Editing an antibody against a Dictyostelium Ras-GEF domain

Our target is the N-terminal Ras-GEF domain of Ras guanine nucleotide exchange factor I from Dictyostelium discoideum.

Here is its sequence: LGPQVKAASLNKLVILLTPENNHDLEYTKTFLLMYQSFTTPEILLQKLIQRYHVPQKAGQSVAEWRQRSTHIQLRVLNVLKTWIKDYFSDFSEKLILAIKSLLESMRQTGNMSYAKVISDALNSGL

And here is the starting antibody Fv, numbered sequentially along each chain: VH: QITLKESGPTLVKPTQTLTLTCTVSGFSLTDYNVNWIRQPPGKALEWLGVIQDNGKTTYNAAFMSRLTITKDNSKNQVVLTMNNMDPVDTATYYCARINLDFGSLLIDYWGQGTLVTVSS VL: DIQMTQSPSSLSASVGDRVTITCKASQDISGWLAWYQQKPGKAPKLLIYDAKNRYTGVPDRFSGSGYGTDFTFTISSLQPEDIATYFCQQNNSRPWTFGQGTKLEIK

Co-folded model of the target and the binder:
Amino acid sequence: LGPQVKAASLNKLVILLTPENNHDLEYTKTFLLMYQSFTTPEILLQKLIQRYHVPQKAGQSVAEWRQRSTHIQLRVLNVLKTWIKDYFSDFSEKLILAIKSLLESMRQTGNMSYAKVISDALNSGL
Amino acid sequence: QITLKESGPTLVKPTQTLTLTCTVSGFSLTDYNVNWIRQPPGKALEWLGVIQDNGKTTYNAAFMSRLTITKDNSKNQVVLTMNNMDPVDTATYYCARINLDFGSLLIDYWGQGTLVTVSS
Amino acid sequence: DIQMTQSPSSLSASVGDRVTITCKASQDISGWLAWYQQKPGKAPKLLIYDAKNRYTGVPDRFSGSGYGTDFTFTISSLQPEDIATYFCQQNNSRPWTFGQGTKLEIK
């Protein structure tokens, strides 16, 4: 990846990182090693949180939307878990608070198993 | 040590209601989803349904008219109730945990299963 | 519902052989497929998830590949302890569905 990445290109890279279909664990590891050459931890977290909140497309049934959302959300959880566990030095206090805010929103919407994945990762880094 | 163990009757008469209890250990039912899966003799496994960490249930449409899954988080128990049993429901019944840690929906730990025979 | 069709239904091979089992989905499931080993009288054991990823503690001789509708499970060098039934499972769409299994025997 080049030293400068346009915002549209970063969105595409985040989609490849959190695909609803293919899951490439080696791509995730490589991305997390290299991303600071073209973006920041702050921007990456913002994009991951945005990706987690999958919009319902016009004409999409609730069942279709929920299935697609689940697939994408699981990918985002894995990226966040790997990032926190293996690259914890990337996280400022401000970013830790943002992750804790996301974790709380997961609990409030009844996604306790999602919250556990993130909280376990945070505990291992702290 | 993560374990799941099914308990309940092994013989049921046609039309009766089956109740099976899955007792879990080594993890919390508030953190993990648990599903029920059965295997008729000599046939493929059949997914019956799931109860999520938050208590929401989803059932296989083929069984949903007669299937209920409930849980008691404090007792570490998940309960399967299946009404109007028929000889074709003879199967080994498993409860199993769903793990999300790998960015996917993994059925990572299964109980040993319990054979339920439905005959007159 | 998505049907999962395995072949062959049974297979006989010698220790050290390469073993290949296939699984075909009736609809595109992308890579949302798992492989299990089930020994007689025992619960299934997860080997492969997301079509190609080995689960924790699974020996390197077990591998998986495929995408879409056509999937392959391989044992690179068969061992005596690999006698079991192997089956695939899709977790792309509810209800989750399973292949009918391949019974593997050692000559």
């Amino acid at each position: 990846l080049g030293p400068q990445v346009k915002a549209a290109s970063l969105n595409k890279l985040v989609i490849l990182l959190t695909p609803e279909n293919n899951h490439d664990l080696e791509y995730t590891k490589t991305f997390l090693l290299m991303y600071q050459s073209f973006t920041t931890p702050e921007i990456l977290l913002q994009k991951l949180i945005q990706r987690y909140h999958v919009p319902q497309k016009a004409g999409q049934s609730v069942a279709e939307w929920r299935q697609r959302s689940t697939h994408i959300q699981l990918r985002v959880l894995n990226v966040l878990k790997t990032w926190i566990k293996d690259y914890f030095s990337d996280f400022s206090e401000k970013l830790i608070l943002a992750i804790k805010s996301l974790l709380e929103s997961m609990r409030q919407t009844g996604n306790m198993s999602y919250a556990k994945v993130i909280s376990d990762a945070l505990n291992s880094g702290l | 040590q993560i374990t799941l163990k099914e308990s309940g009757p092994t013989l049921v008469k046609p039309t009766q209601t089956l109740t099976l209890t899955c007792t879990v250990s080594g993890f919390s039912l508030t953190d993990y989803n648990v599903n029920w899966i059965r295997q008729p003799p000599g046939k493929a496994l059949e997914w019956l349904g799931v109860i999520q960490d938050n208590g929401k249930t989803t059932y296989n449409a083929a069984f949903m008219s007669r299937l209920t899954i409930t849980k008691d988080n404090s007792k570490n128990q998940v309960v399967l109730t299946m009404n109007n049993m028929d000889p074709v429901d003879t199967a080994t019944y498993y409860c199993a945990r769903i793990n999300l840690d790998f960015g996917s929906l993994l059925i990572d730990y299964w109980g040993q299963g319990t054979l339920v025979t439905v005959s007159s | 519902d998505i049907q999962m069709t395995q072949s062959p239904s049974s297979l006989s091979a010698s220790v050290g052989d390469r073993v290949t089992i296939t699984c075909k989905a009736s609809q595109d499931i992308s890579g949302w497929l798992a492989w299990y080993q089930q020994k007689p009288g025992k619960a299934p054991k997860l080997l492969i998830y997301d079509a190609k990823n080995r689960y924790t503690g699974v020996p390197d001789r077990f591998s998986g590949s495929g995408y879409g509708t056509d999937f392959t499970f391989t044992i690179s060098s068969l061992q005596p302890e690999d006698i079991a039934t192997y089956f695939c499972q899709q977790n792309n769409s509810r209800p989750w569905t399973f292949g009918q299994g391949t019974k593997l025997e050692i000559k």

Every structure and every verdict on binding here is predicted, and none is measured.

We begin with a variant that combines heavy D31E in CDR-H1 with heavy L100Y and L105I in CDR-H3. Computed binding probably goes down. Heavy D31 lies against target K116 and forms a salt bridge with it, whereas the longer glutamate keeps only the packing. Heavy Y100 touches target L74, S113 and Y114, as the leucine does, and heavy I105 still meets target L74. With three edits at once we cannot assign blame, and the starting design remains the incumbent, our best so far.

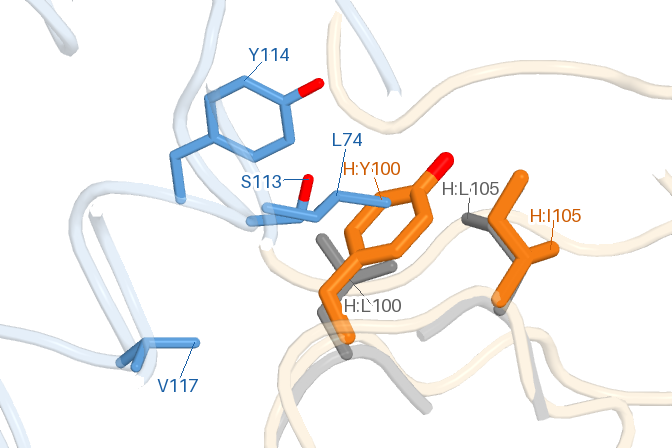
Heavy L100Y and L105I are shown with target L74, S113, Y114 and V117, with old side chains gray, new ones orange and target residues blue. In every panel, a dashed line is a polar contact in that particular model; the description keeps to bonds found in a majority of the models.

Now take heavy L100Y alone. Computed binding goes down. The tyrosine still rests on target L74 and S113 and adds a hydrogen bond to that serine, but it gives up target Y114. Packing also disappears elsewhere, including heavy D53 against target M112 and light W32 against target L74. The larger ring may unsettle the fit by more than a hydrogen bond can repay, at least in this setting. The leucine stays.

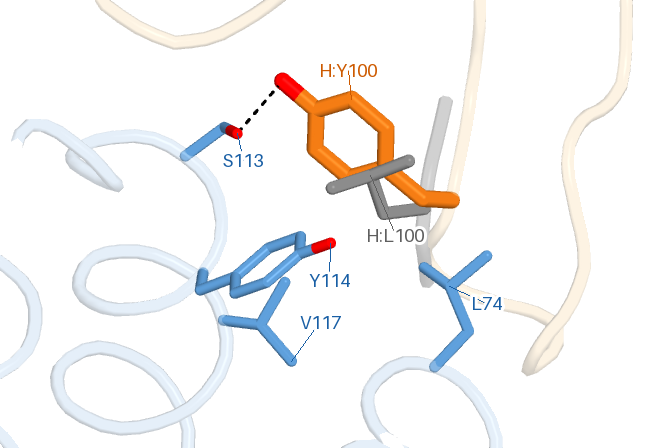
Heavy L100Y appears beside target L74, S113, Y114 and V117.

With heavy T58D, in CDR-H2, computed binding goes up. Neither the threonine nor the aspartate makes lasting contact with the target. The edit adds a negative charge, but the contacts do not explain the gain. This variant becomes the incumbent, so heavy D58 is carried forward.

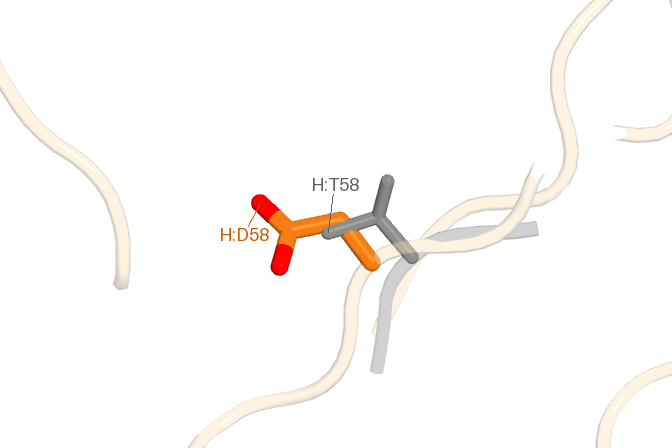
Heavy T58D is shown with no target residue close enough to draw.

Next comes heavy F102L in CDR-H3, and computed binding holds about level. Both side chains only graze target H23, N78 and K81, so the ring seems to have little to lose. Next door, heavy D101 gains a salt bridge to target K81, while the light chain gives up contacts with target E20, H23 and L25. These shifts may offset one another, and we keep the incumbent.

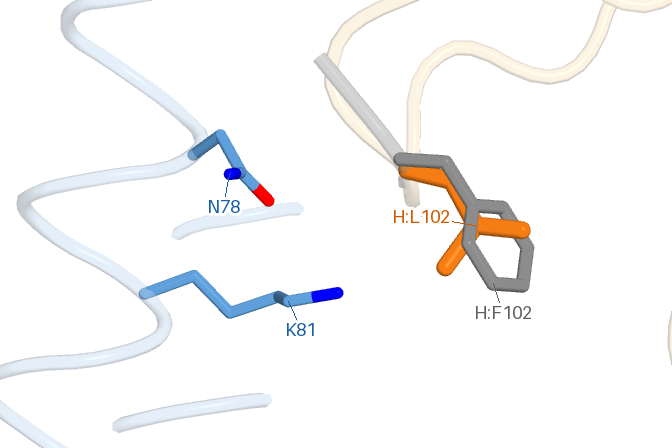
Heavy F102L is drawn with target N78 and K81.

Heavy L105H, further along that loop, leaves computed binding about where it is. Histidine leans on target L74 just as leucine does, which suggests that this contact can accept a more polar side chain. Light D50 swaps its hydrogen bond to target H23 for a backbone one with target N22. The edit is not kept.

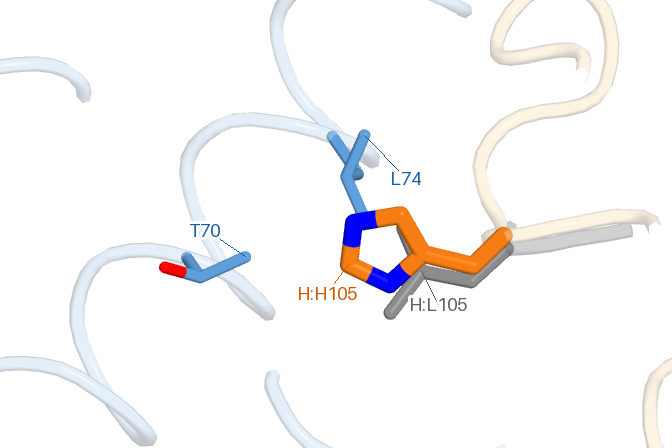
Heavy L105H is seen near target T70 and L74.

We move to CDR-L1 for light W32S. Computed binding hardly changes. The tryptophan covers target H71, L74 and R75 and hydrogen-bonds to the backbone of target E20, while the serine holds on to nothing. The salt bridge from light D50 to target R75 goes too. However, heavy S104 now hydrogen-bonds to that arginine, and light R94 makes a backbone hydrogen bond with target Q67. Perhaps those compensate, though the contacts do not fully explain such tolerance. The incumbent keeps its tryptophan.

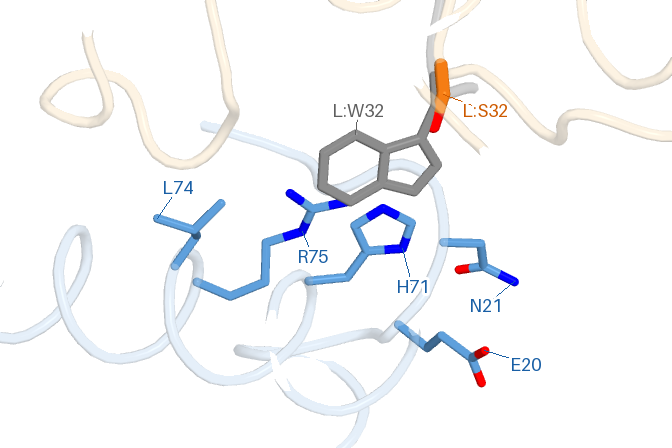
Light W32S is shown among target E20, N21, H71, L74 and R75.

The edit light N91W, in CDR-L3, sends computed binding down. The asparagine only brushes target H71, and the variant gains a backbone hydrogen bond there, which hardly requires an indole ring. Across the interface, heavy Y32, D53 and N54 lose contacts with target K116, M112 and G110 respectively. A plausible reading is that the added bulk shifts the antibody and loosens the heavy chain's hold. We stay with asparagine.

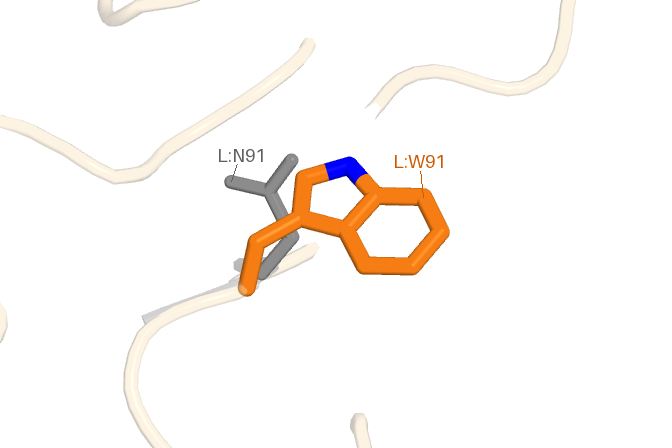
Light N91W appears with no target residue near enough to include.

For heavy D31Q, computed binding is essentially unchanged. In the incumbent, the aspartate rests against target K116 without the salt bridge seen at the start, and neutral glutamine preserves that packing. Neighbouring heavy Y32 also gains a hydrogen bond to the lysine. The charge at heavy position 31 therefore looks dispensable, and the incumbent stands.

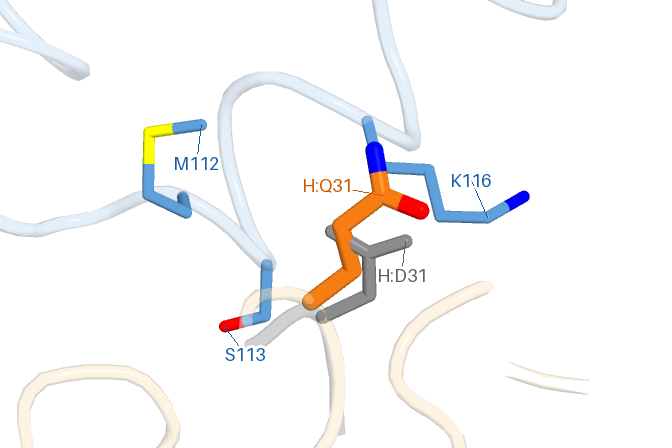
Heavy D31Q is drawn alongside target M112, S113 and K116.

Heavy N54T, in CDR-H2, takes computed binding down slightly. Either residue sits against target G110, but with threonine present, adjacent heavy D53 stops packing against target S113. Threonine branches close to the backbone and may make it harder for this loop to lie snugly on the target. The edit is dropped.

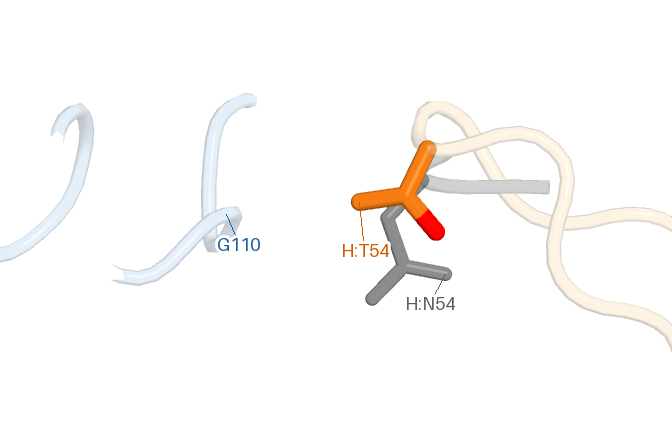
Heavy N54T is shown next to target G110.

The next variant joins heavy L100Y and F102Y with light N92Y in CDR-L3. Computed binding comes out about even. Heavy Y100 retains target L74, S113 and Y114, and heavy Y102 only skims target H23 and N78. Light Y92 keeps the backbone hydrogen bond with target H71 and adds packing against it, while light S93 loses its hydrogen bond to target Q67. Since heavy L100Y alone is unfavorable, its companions may offset it, though we cannot say which. None is adopted from this variant.

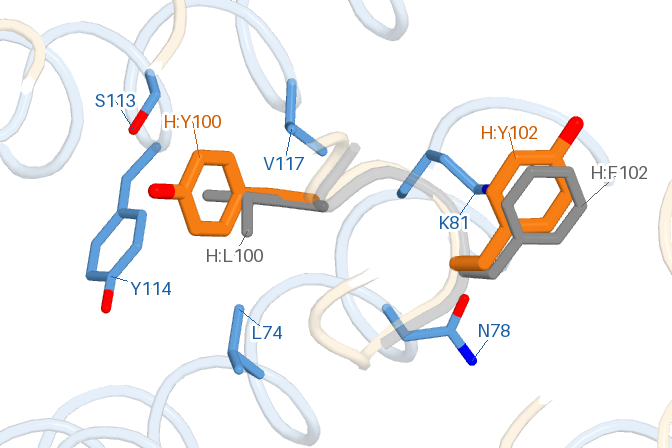
Heavy L100Y and F102Y appear with target L74, N78, K81, S113, Y114 and V117.

Now consider heavy D53V in CDR-H2. Computed binding goes down sharply. The aspartate hydrogen-bonds to the backbone of target M112 and S113 and to the serine's side chain. These residues begin a helix, where exposed backbone NH groups typically welcome a carboxylate. Valine's side chain cannot accept hydrogen bonds, which is the likely trouble, but the prediction gives no reliable bound arrangement for us to inspect. The aspartate stays.

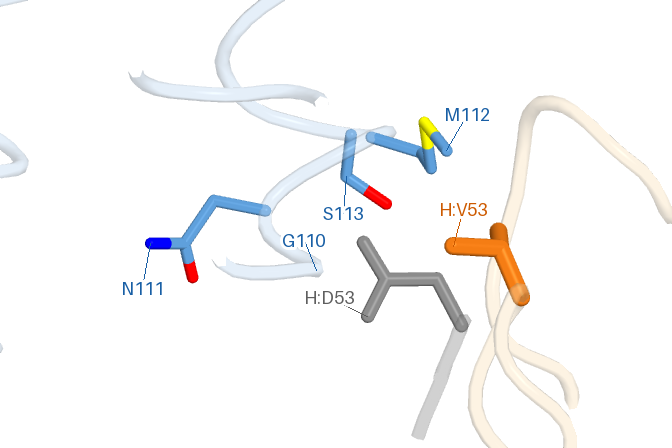
Heavy D53V is drawn with target G110, N111, M112 and S113.

When we make light W32F, computed binding goes down. Phenylalanine lacks the ring NH of tryptophan, and the hydrogen bond to the backbone of target E20 is lost. The new ring touches target E20, N21 and H71 but leaves L74 and R75, and heavy D53 and N54 lose contacts as well. Because serine is tolerated here, lost contacts cannot be the whole story. A ring settling in a different spot may itself disturb the fit, and we leave it out.

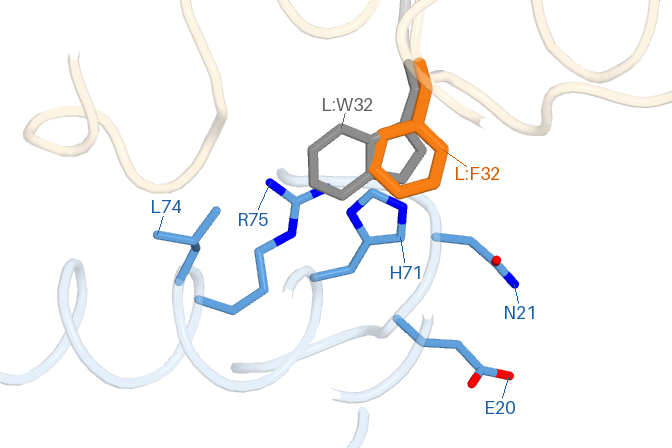
Light W32F is seen with target E20, N21, H71, L74 and R75.

Heavy Y32E, in CDR-H1, makes little difference to computed binding. Glutamate lies against target K116 as tyrosine does, but no salt bridge appears. Placing an opposite charge near a lysine does not guarantee a pairing, perhaps because both groups are well served by water. The incumbent is unchanged.

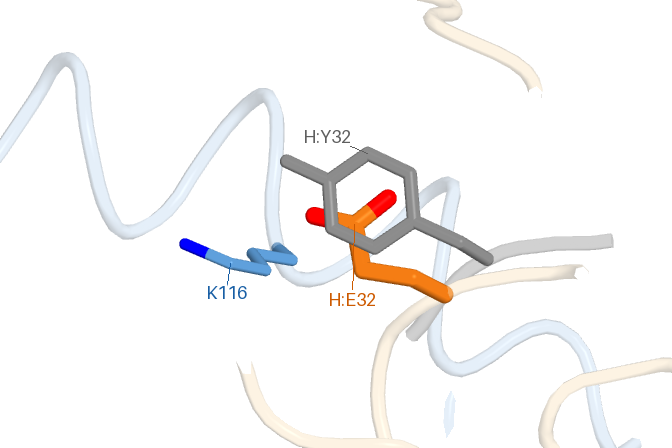
Heavy Y32E is shown beside target K116.

Then we have light W32H, and down goes computed binding. Histidine preserves the hydrogen bond to the backbone of target E20, so that bond alone is not enough. Like phenylalanine, it touches target N21 and H71 while letting go of L74 and R75, and heavy N54 again comes away from target G110. This fits the idea that a smaller ring settles unhelpfully. Tryptophan remains.

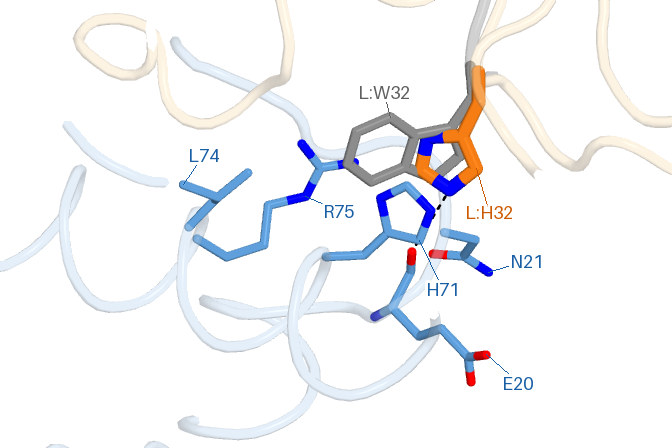
Light W32H appears among target E20, N21, H71, L74 and R75.

With heavy L105I on its own, computed binding goes up slightly. Both isomers touch target L74, and the differences lie elsewhere in CDR-H3. Heavy D101 gains packing and a salt bridge with target K81, while heavy L100 releases target S113. The altered branching may reposition the loop, although the same salt bridge accompanies heavy F102L without any net gain. This variant is the new incumbent.

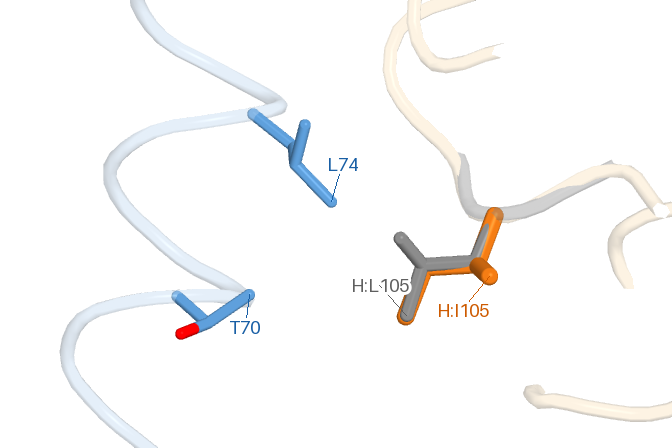
Heavy L105I is drawn near target T70 and L74.

On this background we see light W32F again. Computed binding goes down. This time the phenylalanine keeps target H71 and R75 while reaching E20 and N21, but the hydrogen bond to the target backbone is still missing. Light N92 and S93 also lose their hydrogen bonds with target Q67. Holding on to the arginine evidently does not rescue this ring, and the edit is set aside.

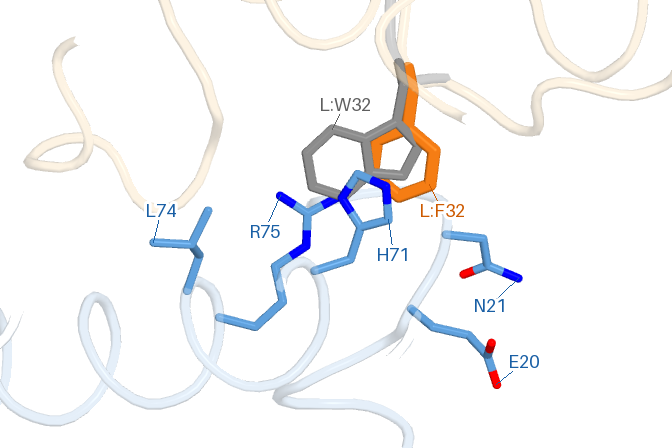
Light W32F is pictured with target E20, N21, H71, L74 and R75.

Another variant brings together heavy D31E, light I29V in CDR-L1, and light N92Y. Together they send computed binding up. Heavy E31 rests on target K116 as the aspartate does, and light position 29 has no persistent target contact in either form. Light Y92 gives up a backbone hydrogen bond with target Q67, keeps the one with target H71, and now packs against that histidine. It is tempting to credit the ring, but this variant cannot separate the edits. All three enter the incumbent.

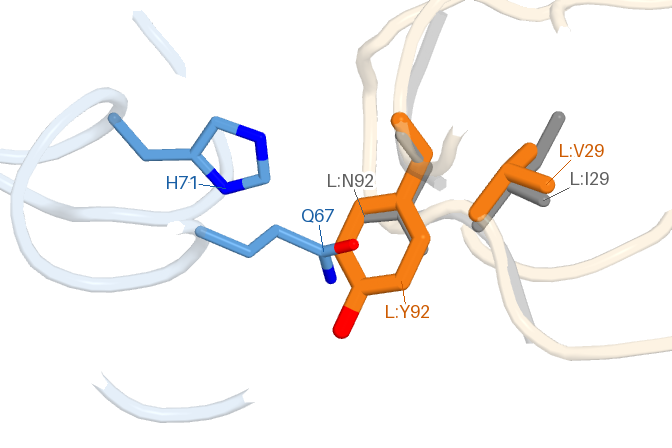
Light N92Y and I29V are shown with target Q67 and H71.

In CDR-L2 we make light N53Y, and computed binding goes up. The asparagine already touches target L25. Tyrosine keeps that contact and adds a hydrogen bond to the leucine's backbone, while light D50 loses its packing against target H23. Tyrosine probably suits this spot because it offers both a ring for a greasy side chain and a hydroxyl for the polar backbone. We carry it forward.

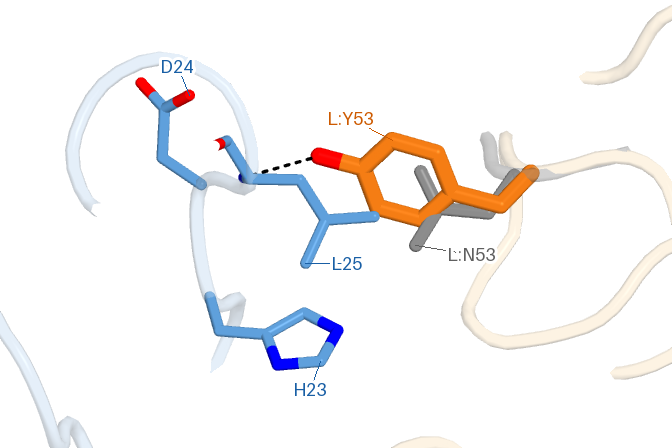
Light N53Y appears beside target H23, D24 and L25.

With light Y92S, computed binding stays about the same. Serine retains the backbone hydrogen bond with target H71 but loses the packing, while light D50 and Y53 pick up contact with target H23. Either the ring contributes little or these shifts cover its loss, so we should be wary of crediting it with the earlier gain. The incumbent keeps tyrosine.

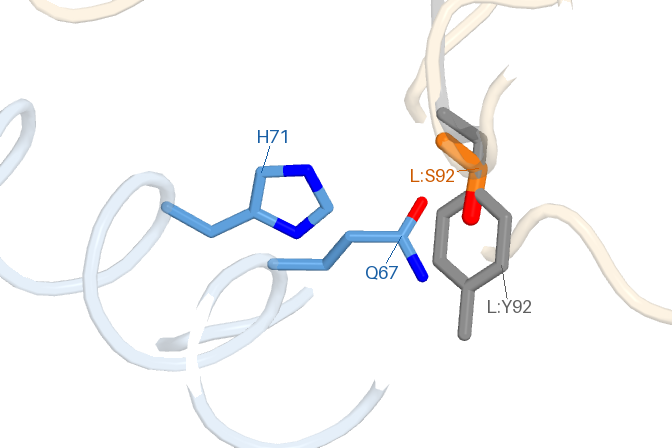
Light Y92S is drawn with target Q67 and H71.

That incumbent is our best design overall. It carries heavy D31E, T58D and L105I with light I29V, N53Y and N92Y. From the start to this design, computed binding goes up by a large margin, and the interface is predicted with confidence.

Here is its sequence: VH: QITLKESGPTLVKPTQTLTLTCTVSGFSLTEYNVNWIRQPPGKALEWLGVIQDNGKTDYNAAFMSRLTITKDNSKNQVVLTMNNMDPVDTATYYCARINLDFGSILIDYWGQGTLVTVSS VL: DIQMTQSPSSLSASVGDRVTITCKASQDVSGWLAWYQQKPGKAPKLLIYDAKYRYTGVPDRFSGSGYGTDFTFTISSLQPEDIATYFCQQNYSRPWTFGQGTKLEIK

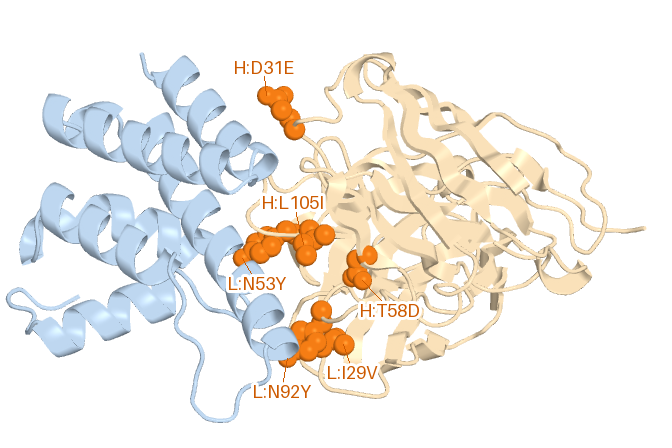
The whole final complex is shown with the target pale blue, the binder pale orange and side chains that differ from the start as orange spheres.

So what does this target want from a binder? Most clearly, the predictions favor a hydrogen-bond acceptor, heavy D53, where target M112 and S113 begin a helix, with heavy N54 alongside at target G110. They favor aliphatic side chains around target L74, namely leucine at heavy 100 and, by a small margin, isoleucine at heavy 105. On the light chain they favor tyrosine at 53, against target L25, and tryptophan over smaller rings at 32, across target H71, L74 and R75, although serine there is tolerated. Heavy D101 and light D50 pair with target K81 and R75 in the model, but no edit tests them directly.

The predictions also favor heavy D58, for no visible reason, and heavy E31, light V29 and light Y92 as a group. There is some latitude at heavy 31, 32 and 102 and at light 92. What they discourage is phenylalanine or histidine at light 32, a bulky tryptophan at light 91, tyrosine on its own at heavy 100, threonine at heavy 54 to a lesser degree, and above all a nonpolar valine in place of heavy D53.